# Side-chain edits in a minibinder against an ArnR1-like protein

The target was an ArnR1-like winged helix-turn-helix domain-containing protein.

Target sequence: MGKTLEPVAIFALRKSRIRREVLGYLISIYPSKSYASEIARKTRLRATDVCGALNGLSDRFKKETSLVDLNLVEKTEKDNYIFYRATELGARTWNTIRE

Starting minibinder: SPAADAALDKKLDKRFLKLVIQMLKVLREMEDKAPGSPKLQKVLKKMKKVFEEVIKPDDDETLEEYREFLESKEKQHKILAAEFKAIDAELN

The predicted pose of the binder on its target:
């Protein structure tokens, strides 16, 4: 059993296919980083849903269950661009719940 | 009604989160105590299987299926936790 698993992260991934698809894509390209519009194109998701899954702040996607707040995805800002990459916790949580 | 369904879904989400929190606590206790005991390890294996079923996504789940699922898994968790505790008490 994963000793660092967070119940809220398990809940967030179980409840949202969009969160799972975004995280799954970022895991597939690790250690590469990506940005929201590329993620949306590669996953064939709406950009608003991708941003919601990553950061929250909408009716569908609360901030406290967002991939970034749960530390399943790390967010870095460089030269006014925002990039995202899966974390080790994100990969472990993903493997635990399996698609 | 849509409003009633949304309220029930929210209540079920709280129950689900509570169950996951409880199961993770119990699993840690079981993993700590089970080494060296085949009887305790057998119960732990069953509890791990229930937990895997709890966390598995089901995107096509209806609200009624979700409610029934939670009731079933809460019961299975309680039964296995009690079985583990009883065996542990006999050994100690």
């Amino acid at each position: 059993m994963g000793k660092t698993l967070e119940p809220v992260a398990i809940f967030a991934l179980r409840k949202s296919r969009i969160r799972r698809e975004v995280l799954g894509y970022l895991i597939s390209i690790y250690p590469s980083k990506s940005y929201a519009s590329e993620i949306a194109r590669k996953t064939r998701l709406r950009a608003t849903d991708v941003c919601g899954a990553l950061n929250g702040l909408s009716d569908r996607f609360k901030k406290e269950t967002s991939l970034v707040d749960l530390n399943l995805v790390e967010k870095t800002e460089k030269d006014n661009y925002i990039f995202y990459r899966a974390t080790e916790l994100g990969a472990r949580t993903w493997n635990t719940i399996r698609e | 009604s849509p409003a009633a369904d949304a309220a029930l879904d929210k209540k079920l989400d709280k129950r689900f989160l509570k169950l996951v929190i409880q199961m993770l606590k119990v699993l840690r206790e079981m993993e700590d105590k089970a080494p060296g005991s085949p009887k305790l390890q057998k119960v732990l294996k069953k509890m791990k299987k229930v937990f895997e079923e709890v966390i598995k996504p089901d995107d096509d789940e209806t609200l009624e299926e979700y409610r029934e699922f939670l009731e079933s898994k809460e019961k299975q968790h309680k039964i296995l936790a009690a079985e583990f505790k009883a065996i542990d008490a006999e050994l100690n």

All structures and effects described here were predicted by a model, and none was tested experimentally.

## The first helix and its surroundings

The first variant changed binder aspartate 13 to serine, phenylalanine 16 to tryptophan and leucine 27 to lysine. Asp13 had formed a salt bridge with target Lys15, Phe16 had rested against target Phe11 and Arg14, and Leu27 had made no lasting contact. This variant looked like a large step backward in predicted binding. It had no reliable bound position, perhaps because serine lacked the charge for the bridge and tryptophan crowded its site.

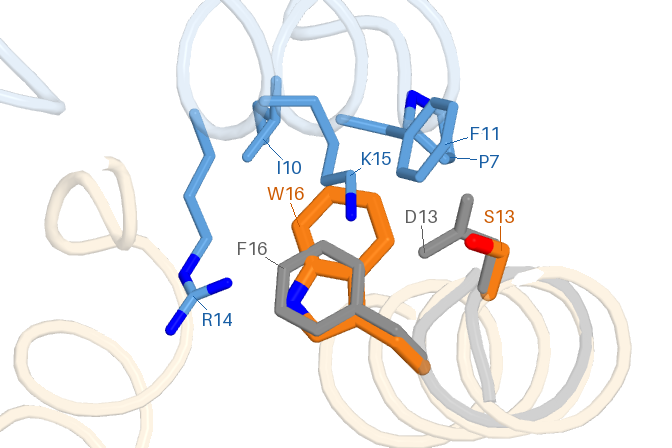
Phenylalanine 16 to tryptophan and aspartate 13 to serine, overlaid on the starting pose near target Phe11, Arg14 and Lys15, with old side chains gray, new ones orange and target residues blue. In every panel, a dashed line is a polar contact in that particular model; the discussion ignores those that don't recur across predictions.

The starting sequence remained the working design, the basis for each comparison. Next, phenylalanine 16 went to valine, isoleucine 21 to asparagine and glutamate 61 to arginine. Ile21 had touched target Pro7, and Glu61 had paired with target Arg14, beside Phe16. The predicted consequence was much worse binding. No dependable complex emerged, plausibly because nonpolar surface was lost and a positive charge now faced target Arg14.

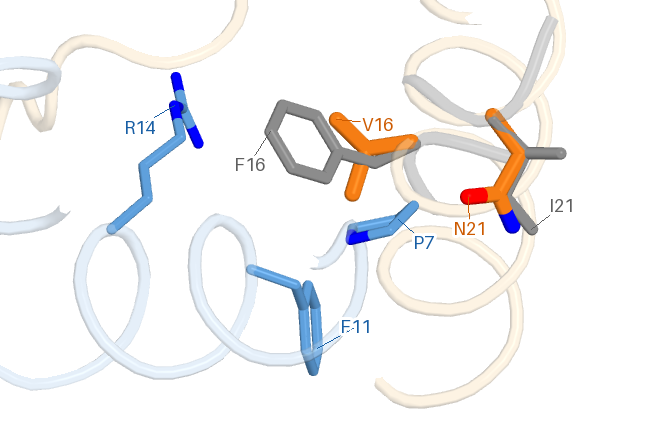
Phenylalanine 16 to valine and isoleucine 21 to asparagine, overlaid on the starting pose near target Pro7, Phe11 and Arg14.

Leucine 24 to isoleucine came with glutamate 64 to lysine and phenylalanine 69 to methionine. Leu24 had leaned on target Pro7, Phe69 had grazed target Arg14, and Glu64 had lacked a steady partner. With these edits, modelled binding weakened sharply. The binder's placement became uncertain. Isoleucine's branch near the backbone may have fitted poorly, but that edit was not isolated.

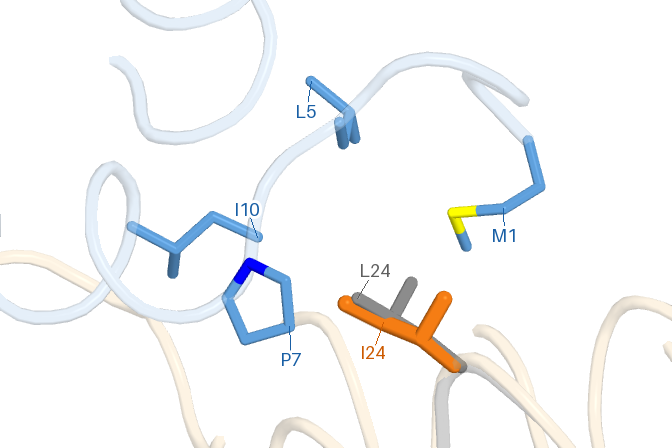
Leucine 24 to isoleucine, overlaid on the starting pose near target Leu5, Pro7 and Ile10.

Aspartate 13 to alanine and glutamate 61 to glutamine altered the partners of target Lys15 and Arg14, respectively. In the prediction, the pair looked like a major setback. No convincing bound arrangement remained, suggesting that at least one of these negative charges mattered.

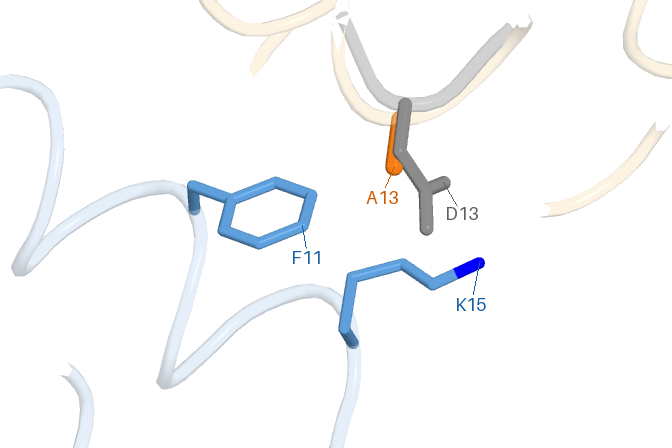
Aspartate 13 to alanine, overlaid on the starting pose near target Phe11 and Lys15.

## The second helix and the nonpolar patch

Glutamate 52 to lysine changed a second-helix residue with no regular target contact. The computed result was better binding, and the edit entered the working design. Lys52 brushed target Glu99, while binder Leu24 gained contact with target Leu5. Replacing a negative charge with a positive one near that glutamate probably helped.

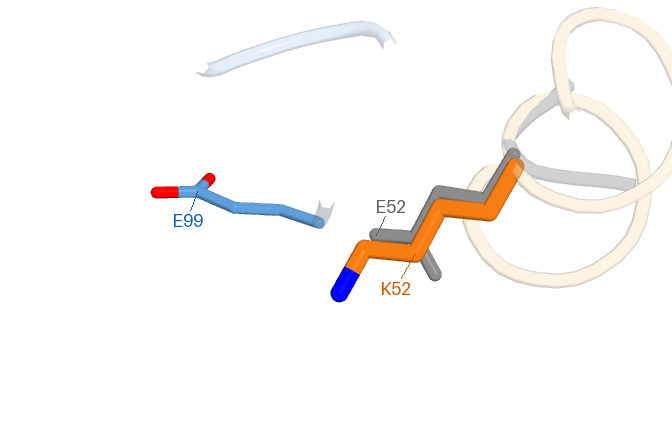
Glutamate 52 to lysine, beside target Glu99.

Leucine 24 to phenylalanine was paired with phenylalanine 69 to tryptophan. Leu24 had covered target Leu5 and Pro7, and Phe69 had just reached target Arg14. With both edits, predicted binding fell steeply. Phe24 kept those contacts and added target Ile10, while Trp69 pressed against target Arg14. The contacts did not explain the loss.

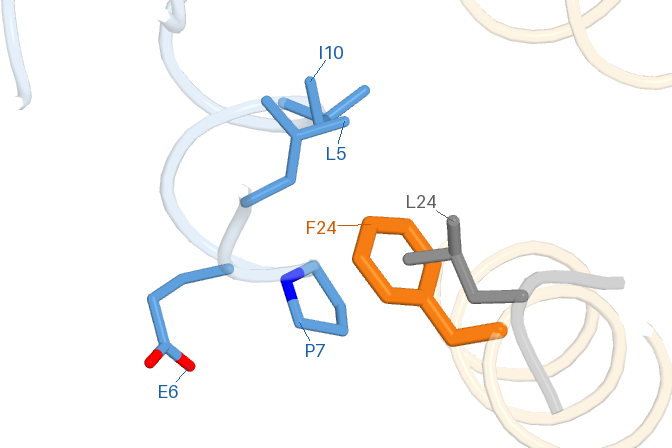
Leucine 24 to phenylalanine, among target Leu5, Pro7 and Ile10.

Isoleucine 55 to methionine replaced a side chain nestled against target Ile10, Thr96 and Ile97. This mutant looked far worse in the model. It had no trustworthy placement. Since both residues are nonpolar, the site probably preferred isoleucine's compact, branched shape to a longer, flexible chain.

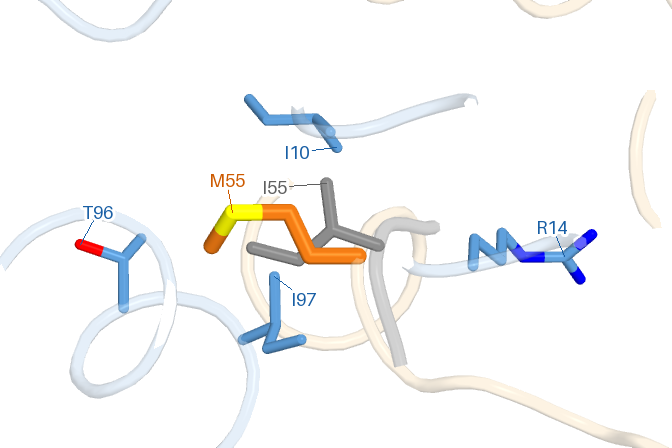
Isoleucine 55 to methionine, among target Ile10, Thr96 and Ile97.

Aspartate 13 to isoleucine and phenylalanine 16 to aspartate changed neighbors that had both lain against target Phe11. The expected effect on binding was a severe loss. The complex was poorly defined, likely because the edits removed a partner for target Lys15 and put a charge against an aromatic ring.

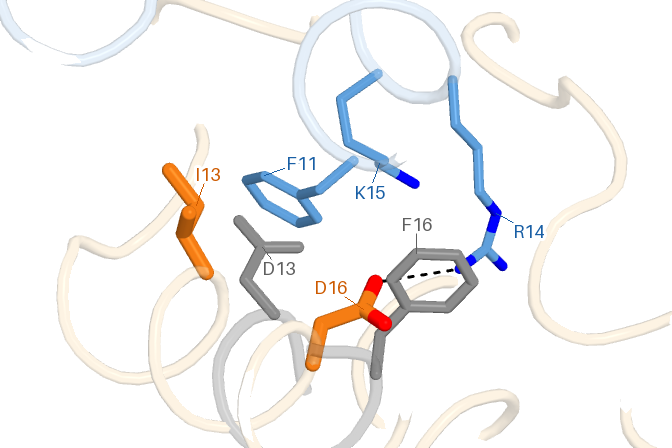
Phenylalanine 16 to aspartate and aspartate 13 to isoleucine, near target Phe11, Arg14 and Lys15.

Another variant combined aspartate 13 to histidine, leucine 24 to alanine and phenylalanine 69 to tyrosine. Asp13 had bridged to target Lys15, Leu24 had met target Leu5 and Pro7, and Phe69 had skimmed target Arg14. With this combination, computed binding weakened greatly. No bound position was well supported. Histidine could not supply aspartate's charge, and alanine may have left a gap.

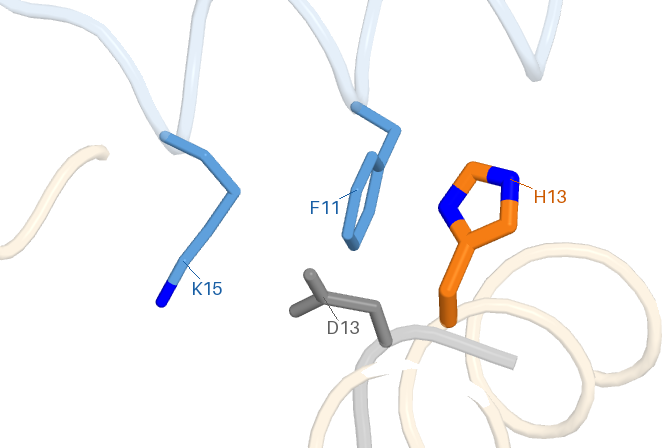
Aspartate 13 to histidine, beside target Phe11 and Lys15.

## The binder's loop and the target's arginines

Lysine 52 went to histidine and lysine 56 to tyrosine. Lys52 had lightly touched target Glu99, and Lys56 had made a backbone hydrogen bond to target Arg14. The variant looked like a big step down in predicted binding. His52 grazed target Thr96 and Glu99, and Tyr56 only brushed target Arg14, Ile97 and Arg98. The hydrogen bond vanished, as did binder Pro57's packing against that same Arg14, suggesting a shifted loop.

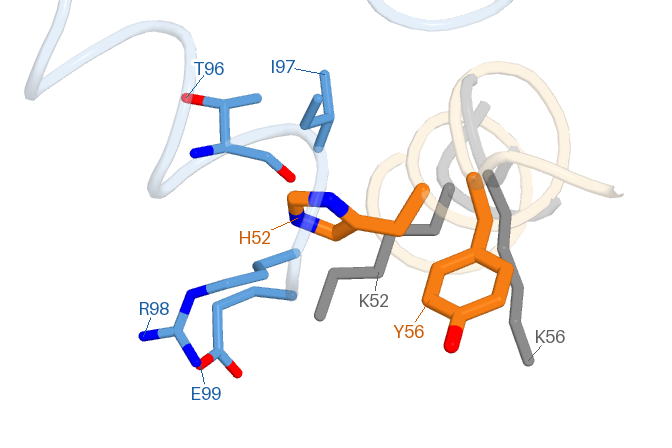
Lysine 56 to tyrosine and lysine 52 to histidine, near target Thr96, Ile97, Arg98 and Glu99.

Phenylalanine 51 to aspartate accompanied aspartate 59 to threonine and tyrosine 66 to lysine. Asp59 had lain against target Arg17 and paired with target Arg20. Phe51 had faintly contacted target Leu5 and Ile10, as Tyr66 had target Arg14 and Lys15. The modelled consequence was far weaker binding. The binder could not be placed reliably, possibly because a salt bridge was removed and the new charges met nonpolar or like-charged neighbors.

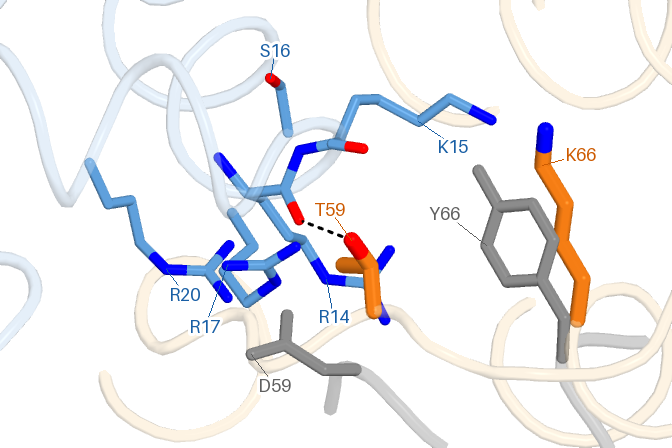
Aspartate 59 to threonine and tyrosine 66 to lysine, near target Arg14, Lys15, Arg17 and Arg20.

## The rim and the target's chain ends

Arginine 28 to asparagine came with aspartate 58 to asparagine. Arg28 had grazed target Leu5, and Asp58 had held no steady contact. With these edits, predicted binding improved, and both joined the working design. Asn28 brushed target Met1, Asn58 brushed target Arg14, and binder Glu31 gained a hydrogen bond to the backbone of target Met1. A shorter residue 28 may have let the target's N-terminus settle closer, though neither edit was tried alone.

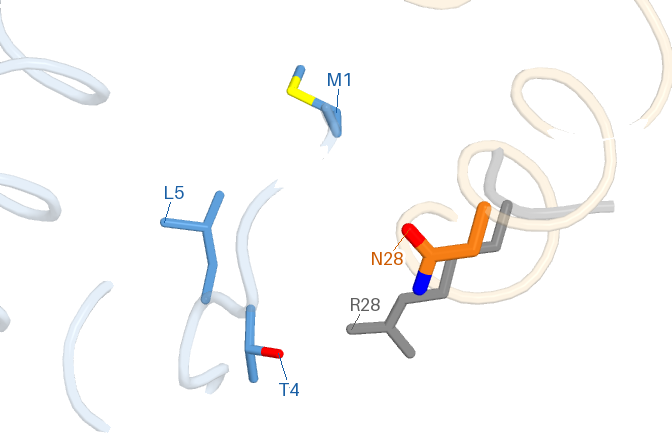
Arginine 28 to asparagine, near target Met1, Thr4 and Leu5.

Lysine 52 to glutamate was combined with glutamate 61 to aspartate. In the updated working design, Lys52 had bridged to target Glu99 and hydrogen-bonded to the backbone of target Thr96, while Glu61 had paired with target Arg14. This mutant looked much poorer in computed binding. Glu52 lay against target Met1 instead, Asp61 found no steady partner, and binder Lys56 lost its hydrogen bond. Charge repulsion at 52 and insufficient reach at 61 were both plausible causes.

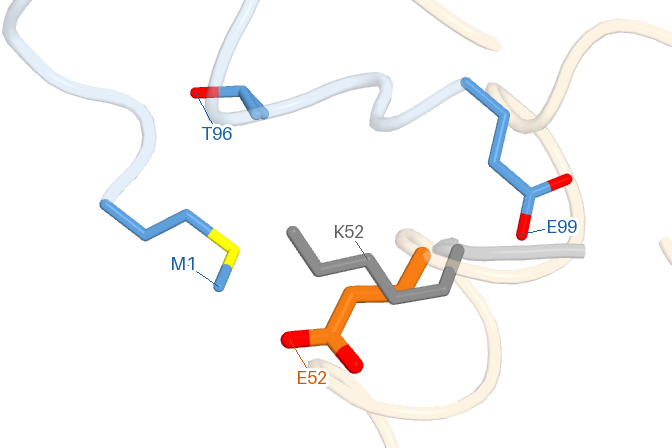
Lysine 52 to glutamate, near target Met1, Thr96 and Glu99.

Phenylalanine 16 to asparagine, leucine 24 to valine and glutamate 31 to tryptophan ran along the first helix. The old residues had met target Phe11 and Arg14, Leu5 and Pro7, and Met1, respectively. The predicted result was a large drop in binding. No clear binding mode remained, perhaps because the smaller residues covered less nonpolar surface and tryptophan could not replace glutamate as a hydrogen-bond acceptor.

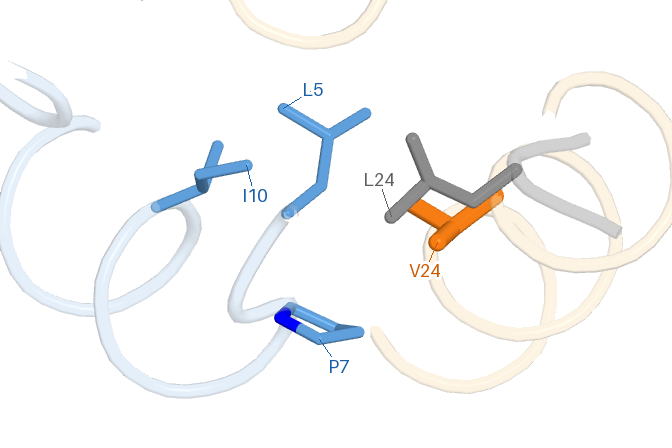
Leucine 24 to valine, near target Leu5, Pro7 and Ile10.

Asparagine 28 went to valine, lysine 48 to leucine and lysine 56 to tryptophan. Asn28 and Lys48 had skimmed target Met1, and Lys56 had made its backbone bond to target Arg14. With these changes, expected binding declined sharply. Yet Val28 met target Gly2 and Lys3, Leu48 still skimmed target Met1, and Trp56 kept the bond while adding target Ile97 and Arg98. These contacts offered no explanation.

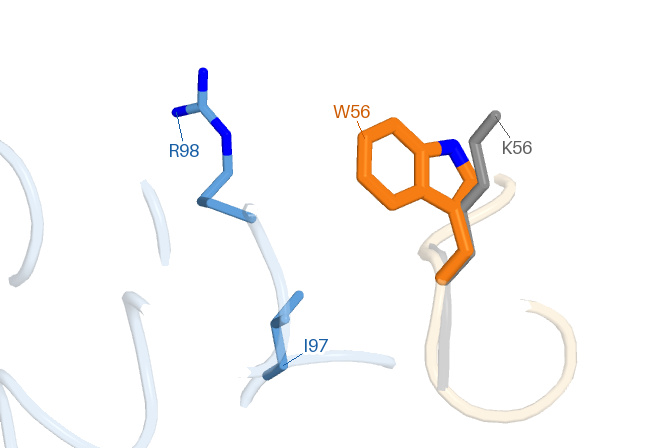
Lysine 56 to tryptophan, beside target Ile97 and Arg98.

Glutamate 31 to isoleucine and aspartate 59 to tyrosine replaced the partners of target Met1 and Arg20. The pair looked like a severe setback in modelled binding. The bound geometry was uncertain, plausibly because isoleucine could not make the side-chain hydrogen bond, nor tyrosine the salt bridge.

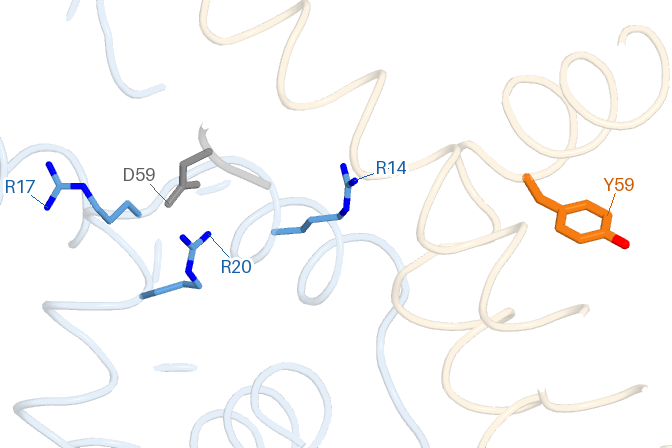
Aspartate 59 to tyrosine, overlaid on the working design's pose near target Arg14, Arg17 and Arg20.

Aspartate 9 to glutamate came with lysine 45 to proline and phenylalanine 69 to methionine. Asp9 had bridged to target Lys15, Lys45 had lacked a regular contact, and Phe69 had grazed target Arg14. The predicted consequence was improved binding, and the working design took all three edits. Glu9, Pro45 and Met69 reproduced the earlier contact pattern, leaving the gain unexplained. Methionine 69 was evidently tolerable here, which pointed to Ile24 or Lys64 as the likelier problem in the earlier variant containing it.

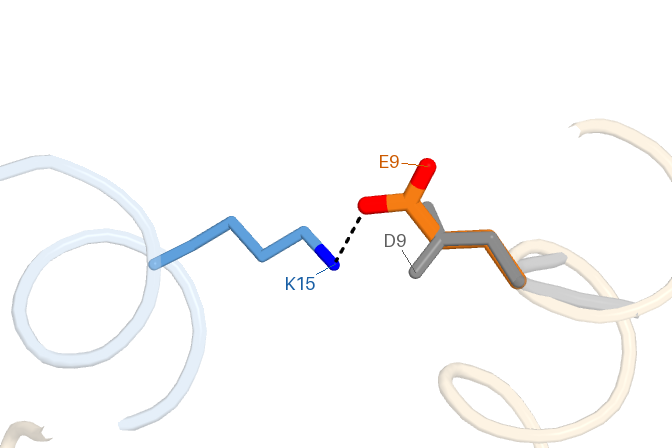
Aspartate 9 to glutamate, beside target Lys15.

## The whole interface

The best design carried Glu9, Asn28, Pro45, Lys52, Asn58 and Met69. It had a confidently modelled interface and was predicted to bind far better than the start.

Final sequence: SPAADAALEKKLDKRFLKLVIQMLKVLNEMEDKAPGSPKLQKVLPKMKKVFKEVIKPNDDETLEEYREMLESKEKQHKILAAEFKAIDAELN

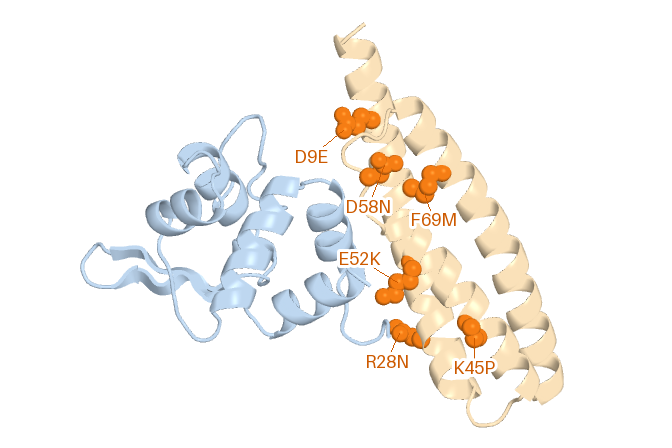
The final complex, with the target pale blue, the binder pale orange and side chains that differ from the start as orange spheres.

The predictions favored a closely fitted nonpolar center: binder Phe16 against target Phe11, binder Leu17, Val20, Ile21 and Leu24 around target Pro7, and binder Ile55 against target Ile10, Thr96 and Ile97. Among these, only position 55 was edited alone.

Around that center, they favored acidic binder residues facing target bases, with 9 and 13 toward Lys15, 59 toward Arg20, and a glutamate at 61 toward Arg14. Binder Val54 and Lys56 also held that Arg14 through backbone hydrogen bonds. At the rim, lysine 52 suited target Glu99, and the binder's polar Asn28, Glu31 and Asp32 engaged the target from Met1 to Lys3.

The predictions argued against methionine at 55 and, on the evidence of combined edits, against removing the interface acids, replacing Phe16 or Leu24, or putting an aromatic residue at 56. They favored matching shape and charge over simply adding contacts.